# Mutating a nanobody against a PadR family transcriptional regulator

Target sequence: MNRMRHGQGQCKRRLGGSLELMESCILLTLKKQPGHGYELAKSLDTYGIGKRGLGPLYTILNKMEERGLIKSQWDTNSKNGPARRIYEITEDGLAYLELLVGILQETLKTVSSVIDGFNSNGENGS

Starting nanobody, numbered sequentially along the chain: QVQLQESGGGLVQAGGSLRLSCAASGSIVSGGIMGWYRQAPGKQREFVAISYGELTSYAGSVKGRFTISRDNAKNTVYLQMNSLEPEDTAVYYCNVILNDQEYWGQGTQVTVSA

Backbone model:
Amino acid sequence: MNRMRHGQGQCKRRLGGSLELMESCILLTLKKQPGHGYELAKSLDTYGIGKRGLGPLYTILNKMEERGLIKSQWDTNSKNGPARRIYEITEDGLAYLELLVGILQETLKTVSSVIDGFNSNGENGS
Amino acid sequence: QVQLQESGGGLVQAGGSLRLSCAASGSIVSGGIMGWYRQAPGKQREFVAISYGELTSYAGSVKGRFTISRDNAKNTVYLQMNSLEPEDTAVYYCNVILNDQEYWGQGTQVTVSA
């Protein structure tokens, strides 16, 4: 059961939801430099989330572009074959990333609180 | 499954204000990421504001003029738009991300005349 009846979200908030984590990693990677979808998938492996396959990644990228968080264009300078789409973060994407990082920080606090509760007799005053 | 219904759009003169509402049904959305996006004709949809719990973030073009808020008892998110400019003319869409699913409303037109 993923839902509690009270207050909805304070103590029952989802731990980092896979979509928000994926979007955070994509935006962080593109903040460092523009990249192709294939290169993004490889970078996501460093965050431990690359095992989702390429189909869901491209679906997420399309939705992020529809929201104006990233933009893409054809990269025709490749010496290795046909043109491919290269993605880059927008100013709006940077603002969105700031909120996503805030969410991850709150998730970390929640996870730590649960772990601390397990390691104490319920009298953890923090 | 979540259904979103925007309201509150309309025609307003530059310098004026509007408040948009987005009522959600089907599930309680207070635990999700709630947001507003906008799209002007011929342009890519752009981020306006998002909220998660007490956290908020705004596009640079609207910061200080727009305020996102929510009424969890009514399962509703709001966008207060002040000091409107003609460049704010667009269809405004409500967006909710809940349980790894993304939901959109149908949009409400905001038109700001000089």
């Amino acid at each position: 059961m993923n839902r509690m009846r009270h207050g909805q979200g304070q103590c029952k908030r989802r731990l980092g939801g896979s979509l928000e984590l994926m979007e955070s990693c994509i935006l962080l990677t593109l903040k460092k430099q523009p990249g192709h979808g294939y290169e993004l998938a490889k970078s996501l492996d460093t965050y431990g989330i690359g095992k989702r396959g390429l189909g869901p990644l491209y679906t997420i990228l399309n939705k992020m572009e529809e929201r104006g968080l990233i933009k893409s264009q054809w990269d025709t300078n490749s010496k290795n074959g046909p043109a491919r789409r290269i993605y880059e973060i927008t100013e709006d994407g940077l603002a969105y990333l700031e909120l996503l990082v805030g969410i991850l920080q709150e998730t970390l606090k929640t996870v730590s609180s649960v772990i601390d509760g397990f390691n104490s007799n319920g009298e953890n005053g923090s | 499954q979540v259904q979103l219904q925007e309201s509150g759009g309309g025609l307003v003169q530059a310098g004026g204000s509007l408040r948009l509402s987005c009522a959600a049904s089907g599930s309680i959305v207070s635990g999700g990421i709630m947001g507003w996006y906008r799209q002007a004709p011929g342009k890519q949809r752009e981020f306006v504001a998002i909220s998660y719990g007490e956290l908020t973030s705004y596009a640079g073009s609207v910061k200080g003029r727009f305020t996102i808020s929510r009424d969890n008892a009514k399962n509703t998110v709001y966008l207060q738009m002040n000091s409107l400019e003609p460049e704010d003319t667009a269809v405004y869409y409500c967006n909710v991300i809940l349980n790894d699913q993304e939901y959109w409303g149908q949009g409400t037109q905001v038109t700001v005349s000089a």

All structures and outcomes here were computed rather than measured, with binding judged by a model's score for the interface.

## Lysine in place of Ala59

The binder's Ala59, in CDR2, only grazed target Asp92. With lysine in its place, the variant was superior by the score and became the baseline. Lys59 formed a salt bridge with Asp92, so the gain probably came from a long, positive side chain reaching a carboxylate that alanine could not engage.

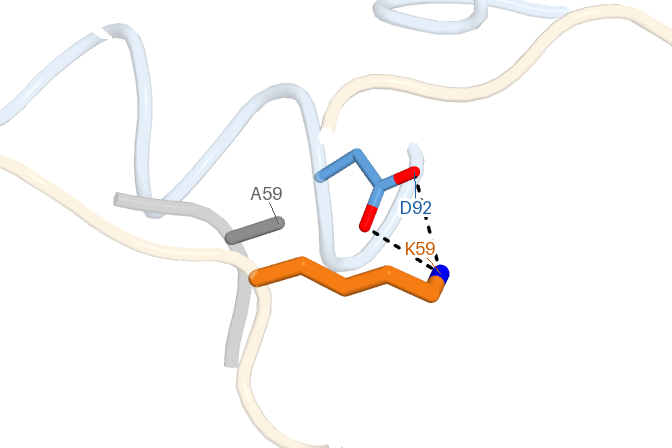
Lysine (orange) in place of Ala59 (gray), with target Asp92 in blue. Here and below, any dashes link polar atoms that lie close in one sampled model; the description keeps to bonds found in a majority of the models.

## Phenylalanine in place of Ile50

Ile50, in CDR2, rested against target Tyr96 and Leu99. Phenylalanine in its place was predicted to be severely damaging. The ring met the same residues, but the binder shifted on the target, suggesting that this hydrophobic site could not readily accommodate the extra bulk.

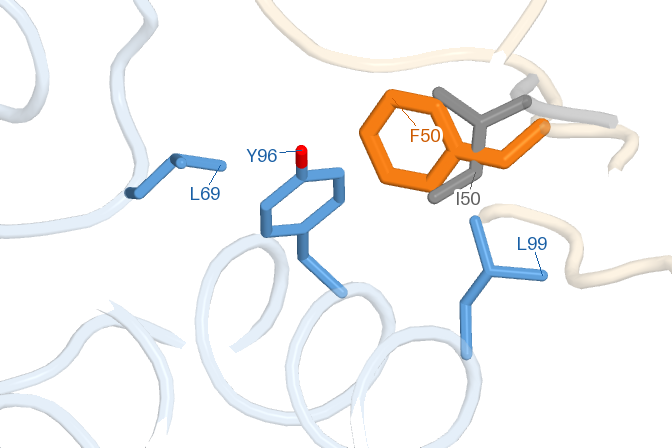
Phenylalanine in place of Ile50, with target Leu69, Tyr96 and Leu99.

## Aspartate in place of Ile28 and Asn99, alanine in place of Lys59

Ile28 in CDR1 had no lasting contact, Lys59 paired with target Asp92, and Asn99 in CDR3 brushed target Arg13. The triple variant was inferior to the baseline by the score. Asp28 remained unengaged, Asp99 only brushed target Arg14, and Ala59 gave up the salt bridge. That reversal plausibly explained the loss, although the aspartates' effects were not separated.

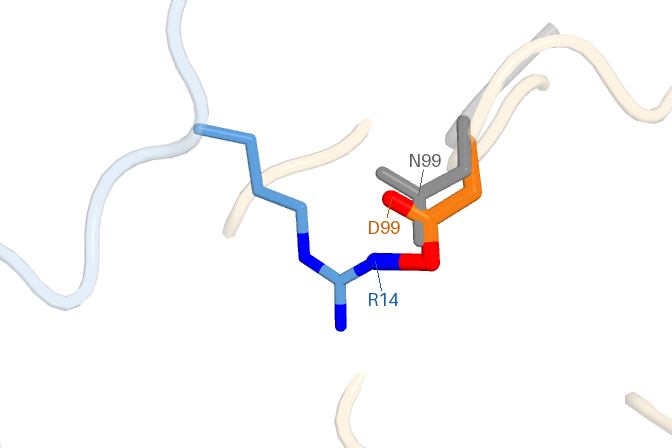
Aspartate in place of Asn99 near target Arg14, with the old binder overlaid on the new pose.

## Tyrosine in place of Ser51, alanine in place of Asp100

Ser51 in CDR2 lightly touched target Leu99. Asp100 in CDR3 lay against target Leu19 and hydrogen-bonded to its backbone, though close to the like charge of target Glu20. Together the mutations were predicted to be damaging. Neither new residue kept a stable contact, and losing the hydrogen bond may have outweighed any relief from repulsion.

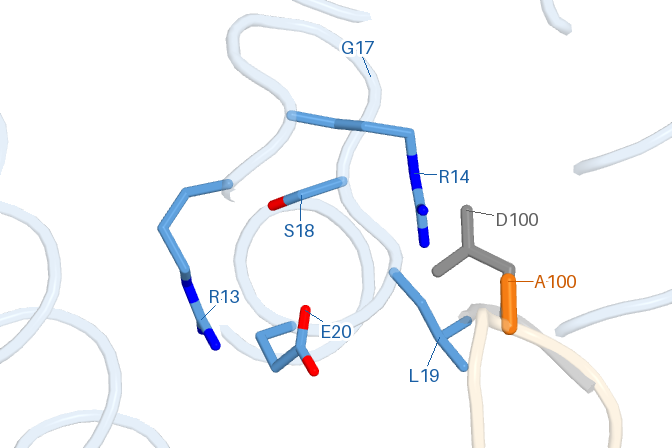
Alanine in place of Asp100, with target residues including Ser18, Leu19 and Glu20.

## Arginine in place of Tyr58, leucine in place of Ile97

Tyr58 in CDR2 skimmed target Ala95, while Ile97 in CDR3 sat loosely among target Leu19, Arg67 and Tyr96. By the score, this variant was inferior. Arg58 still only skimmed Ala95, and Leu97 settled against Leu19, so the contacts did not explain the decline.

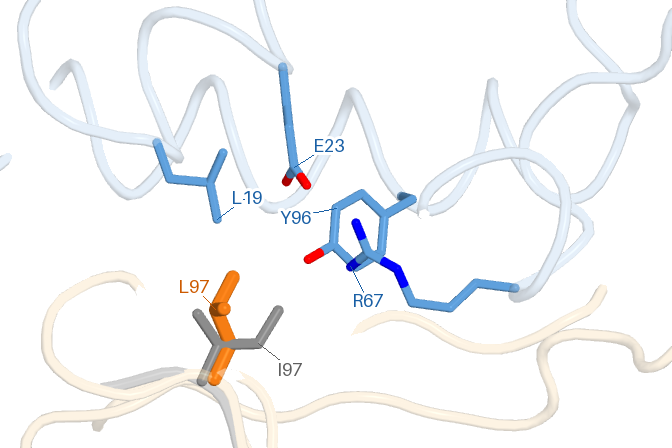
Leucine in place of Ile97, with target Leu19, Glu23, Arg67 and Tyr96.

## Phenylalanine in place of Tyr52, arginine in place of Ile97

Tyr52 in CDR2 leaned on target Ile103, and Ile97 made only glancing contact with target Leu19, Arg67 and Tyr96. The pair of mutations was predicted to be advantageous, and both joined Lys59 in the baseline.

Phe52 kept Ile103 and added target Arg14. Arg97 lay along Leu19 and formed salt bridges with target Glu20 and Glu23, despite the nearby positive charge of Arg67. Elsewhere, binder Phe47 gained contact with target Leu69, while binder Trp104 left Arg67. Pairing with the acidic helix probably helped, but this variant could not apportion the credit.

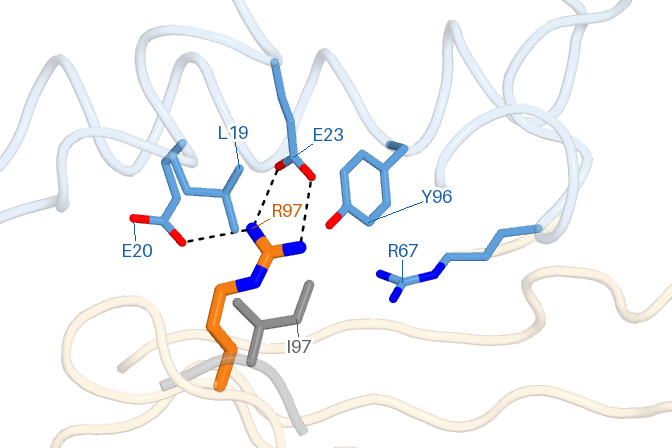
Arginine in place of Ile97, with target Leu19, Glu20, Glu23, Arg67 and Tyr96.

## Leucine in place of Ile33, isoleucine in place of Arg97

Ile33 in CDR1 contacted target Glu20 and Ile103, and Arg97 bridged target Glu20 and Glu23. The score rated this variant inferior. Leu33 made only faint contacts, while Ile97 kept target Leu19 but could form no salt bridges. The missing charge was a likely cause, though leucine may have contributed.

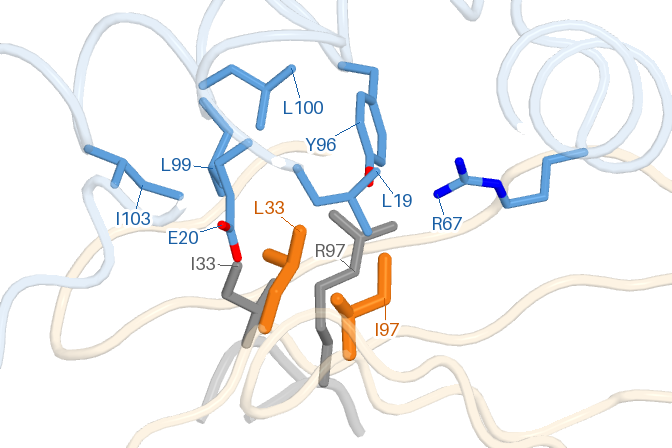
Isoleucine in place of Arg97 and leucine in place of Ile33, with target residues including Leu19, Glu20 and Ile103.

## Glutamate in place of Ile50

In the baseline, Ile50 still sat against target Tyr96 and Leu99. Glutamate there was far inferior by the score. It kept Tyr96 and gained a salt bridge with target Arg67, but binder positions 50, 55 and 57 all lost their packing against Leu99. The ion pair apparently could not repay the cost of putting a charge into a hydrophobic patch.

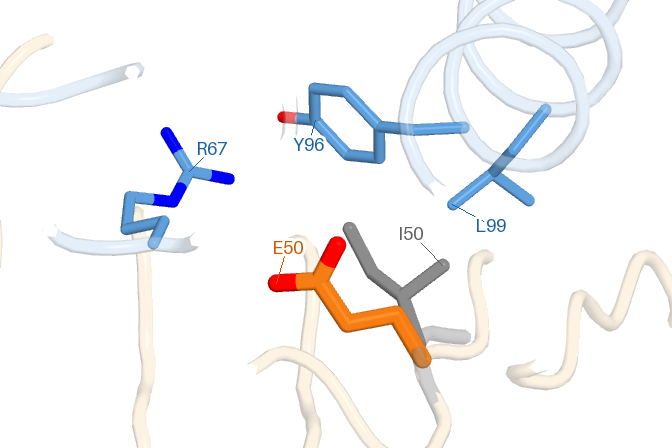
Glutamate in place of Ile50, with target Arg67, Tyr96 and Leu99.

## Glutamine in place of Tyr58

The binder's Tyr58 had only marginal contact with target Ala95. Glutamine in its place was predicted to be damaging. That marginal contact persisted, but binder Leu55 lost its packing against target Leu99. The ring may have supported the shape of CDR2, which would also fit the earlier result with arginine here.

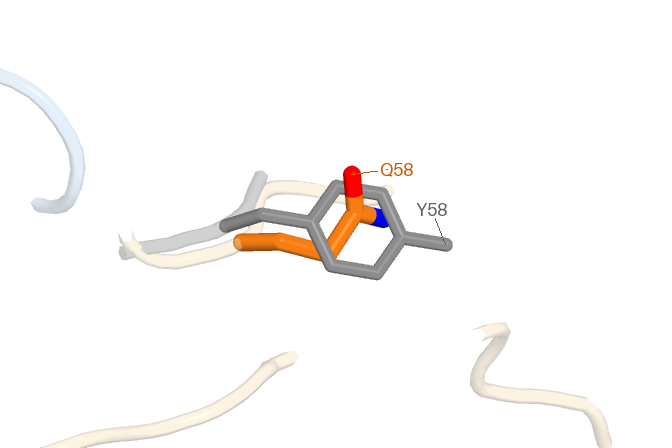
Glutamine in place of Tyr58, with no target residue near enough to draw.

## Tryptophan in place of Phe52

The binder's Phe52 lay against target Arg14 and Ile103. Tryptophan was predicted to be tolerated, scoring about the same, and the baseline kept phenylalanine. The larger ring also reached target Glu106, so the site seemed to have spare room, though filling it brought no clear benefit.

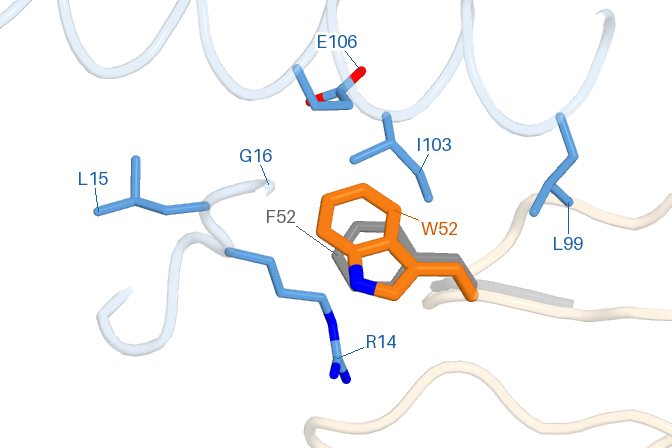
Tryptophan in place of Phe52, with target residues including Arg14, Ile103 and Glu106.

## Lysine in place of Arg97

The binder's Arg97 touched target Leu19 and paired with target Glu20 and Glu23. The lysine variant was far inferior by the score. Lys97 kept the Glu23 bridge and hydrogen-bonded to target Tyr96, but lost Glu20 and Leu19. Binder Phe47 also lost its backbone hydrogen bond to target Arg67 and its contact with target Leu69. Positive charge alone seemed insufficient, perhaps because spanning both glutamates took arginine's broad guanidinium group.

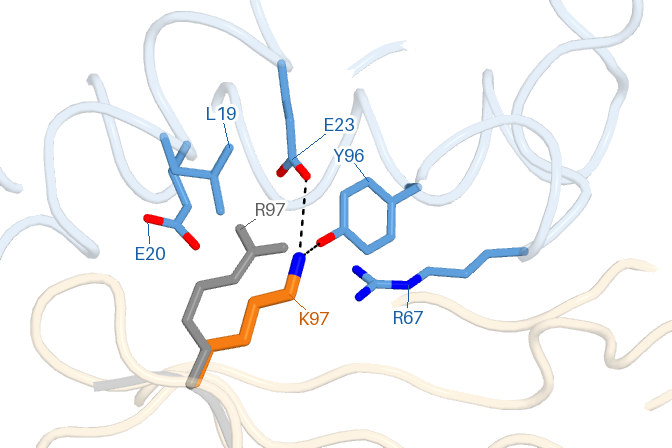
Lysine in place of Arg97, with target Leu19, Glu20, Glu23, Arg67 and Tyr96.

## Leucine in place of Ile33, tryptophan in place of Phe52, phenylalanine in place of Gly53

Ile33 contacted target Glu20 and Ile103, Phe52 met target Arg14 and Ile103, and Gly53 in CDR2 had no consistent partner. The combination was superior by the score, and all three mutations entered the baseline.

Leu33 kept Glu20, Trp52 added target Leu15 and Glu106, and Phe53 lay against Arg14. Binder Glu54 gained a salt bridge with Arg14, while approaching the like charge of Glu106. Aromatic rings pair well with arginine, so enclosing Arg14 may have driven the gain. Tryptophan alone had been neutral, suggesting that at least one of the other mutations was needed.

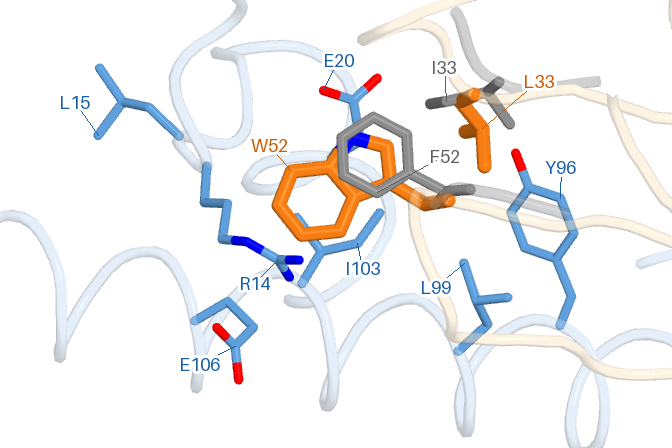
Tryptophan in place of Phe52 and leucine in place of Ile33, with target residues including Arg14, Leu15, Glu20, Ile103 and Glu106.

## Threonine in place of Ile50, leucine in place of Thr56

Ile50 pressed against target Tyr96 and Leu99, while Thr56, also in CDR2, merely grazed Leu99. These mutations were predicted to be damaging. Thr50 held only Tyr96, Leu56 added no firm contact, and binder Phe47 lost its packing against target Ala95 and Tyr96. Threonine was probably too small and polar for the patch, although its effect was not isolated.

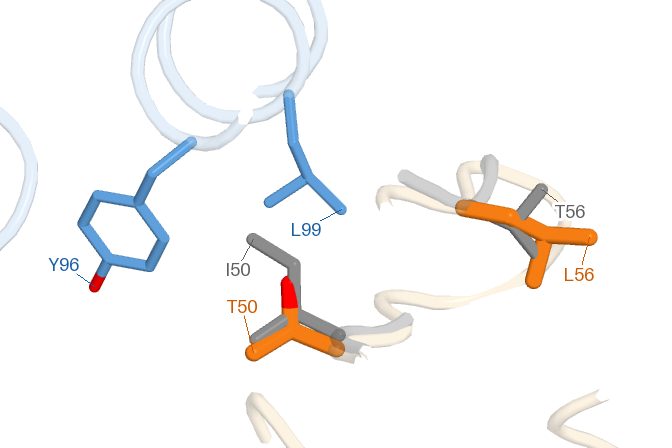
Threonine in place of Ile50 and leucine in place of Thr56, with target Tyr96 and Leu99.

## Tyrosine in place of Lys59

The binder's Lys59 formed a salt bridge with target Asp92. Tyrosine in its place was predicted to be highly damaging. The ring touched Asp92 without balancing its charge, and binder Phe47 lost contact with target Tyr96. As with alanine, the comparison suggested that this position benefited from a positive charge.

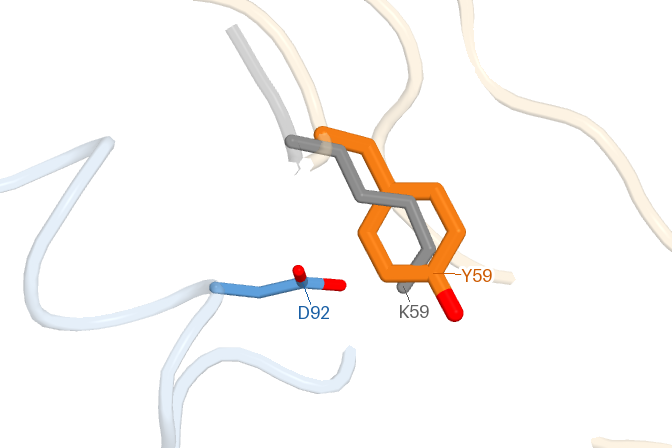
Tyrosine in place of Lys59, with target Asp92.

## Threonine in place of Ser57

Ser57 in CDR2 hydrogen-bonded to the backbone of target Ala95 and touched target Leu99. Threonine was about level by the score and was not carried forward. It preserved both interactions and added packing against Ala95, while binder Phe47 and Leu55 lost some contacts. The shared hydroxyl probably explained the tolerance.

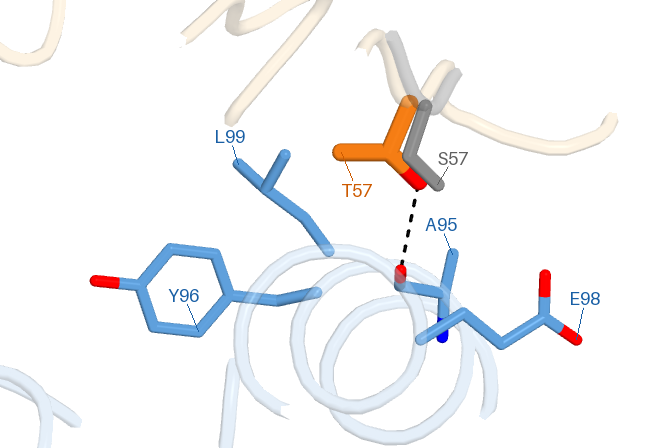
Threonine in place of Ser57, with target Ala95, Tyr96, Glu98 and Leu99.

## Isoleucine in place of Arg97, asparagine in place of Asp100

Arg97 paired with target Glu20 and Glu23, and Asp100 hydrogen-bonded to target Ser18 and Leu19. This variant came out inferior by the score. Asn100 preserved the hydrogen bonds, though not the packing against Leu19, whereas Ile97 lost the salt bridges. Removing arginine was again the likelier cause, without being isolated.

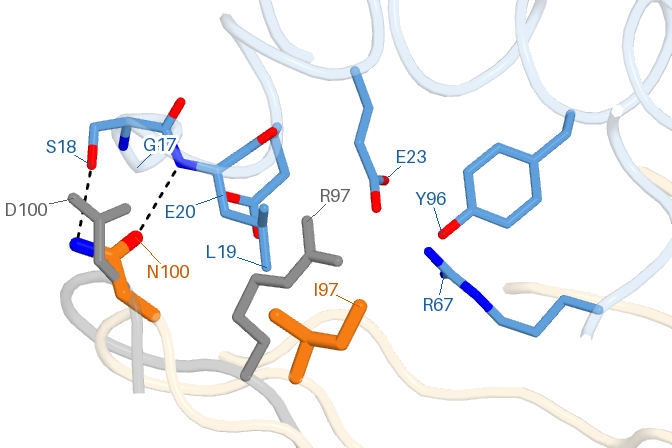
Isoleucine in place of Arg97 and asparagine in place of Asp100, with target residues including Ser18, Leu19, Glu20 and Glu23.

## Glycine in place of Ser30, phenylalanine in place of Tyr58

Ser30 in CDR1 brushed target Gln10, and Tyr58 skimmed target Ala95. The mutations were predicted to be tolerated, with no clear gain, so the baseline stood. Gly30 brushed target Lys12, and Phe58 still skimmed Ala95. Set beside the glutamine and arginine variants, this suggested that the ring at position 58 mattered more than its hydroxyl.

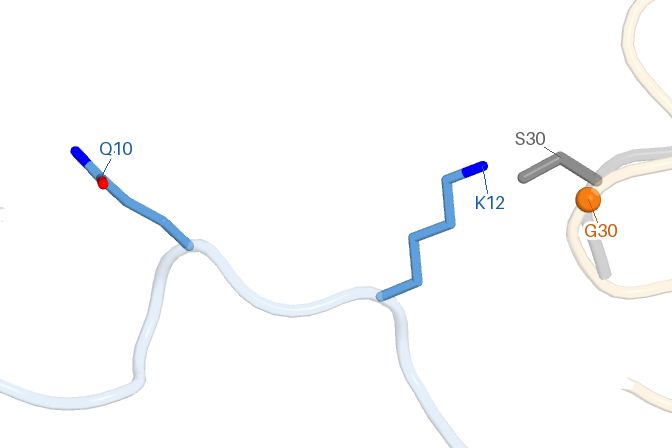
Glycine in place of Ser30, with target Gln10 and Lys12.

## The final design

The best design carried leucine in place of Ile33, tryptophan in place of Tyr52, phenylalanine in place of Gly53, lysine in place of Ala59 and arginine in place of Ile97. It was far superior to the start by the score, and its interface was predicted with confidence.

Final sequence: QVQLQESGGGLVQAGGSLRLSCAASGSIVSGGLMGWYRQAPGKQREFVAISWFELTSYKGSVKGRFTISRDNAKNTVYLQMNSLEPEDTAVYYCNVRLNDQEYWGQGTQVTVSA

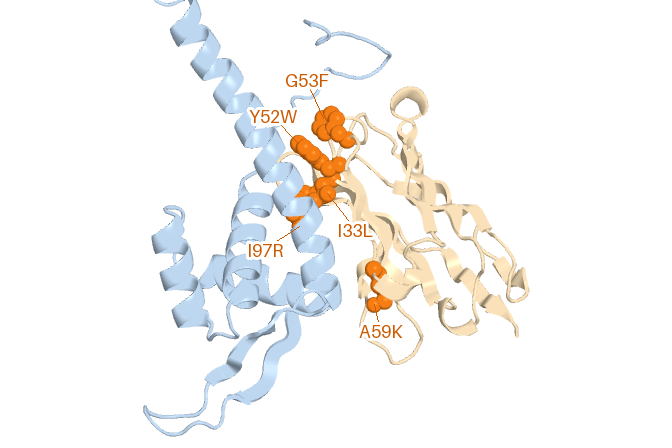
The final complex, with the target in pale blue, the binder in pale orange and side chains that differ from the start as orange spheres.

## What this target wanted from a binder

The predictions favored well-placed positive charges on the binder: lysine at 59 facing target Asp92, and arginine at 97 spanning target Glu20 and Glu23. Against target Tyr96 and Leu99 they preferred the medium-sized, hydrophobic isoleucine at 50, supported by binder Phe47 and Leu55. Aromatic residues at 52 and 53 beside target Arg14 were favored in combination with leucine at 33. The results also pointed to keeping a small hydroxyl side chain at 57, an aromatic ring at 58, and a hydrogen-bond acceptor at 100 for the backbone of target Ser18 and Leu19.

The predictions argued most strongly against phenylalanine or glutamate at binder position 50, tyrosine at 59 and lysine at 97. Neither a new salt bridge nor a chemically conservative mutation ensured better predicted binding when existing contacts were lost.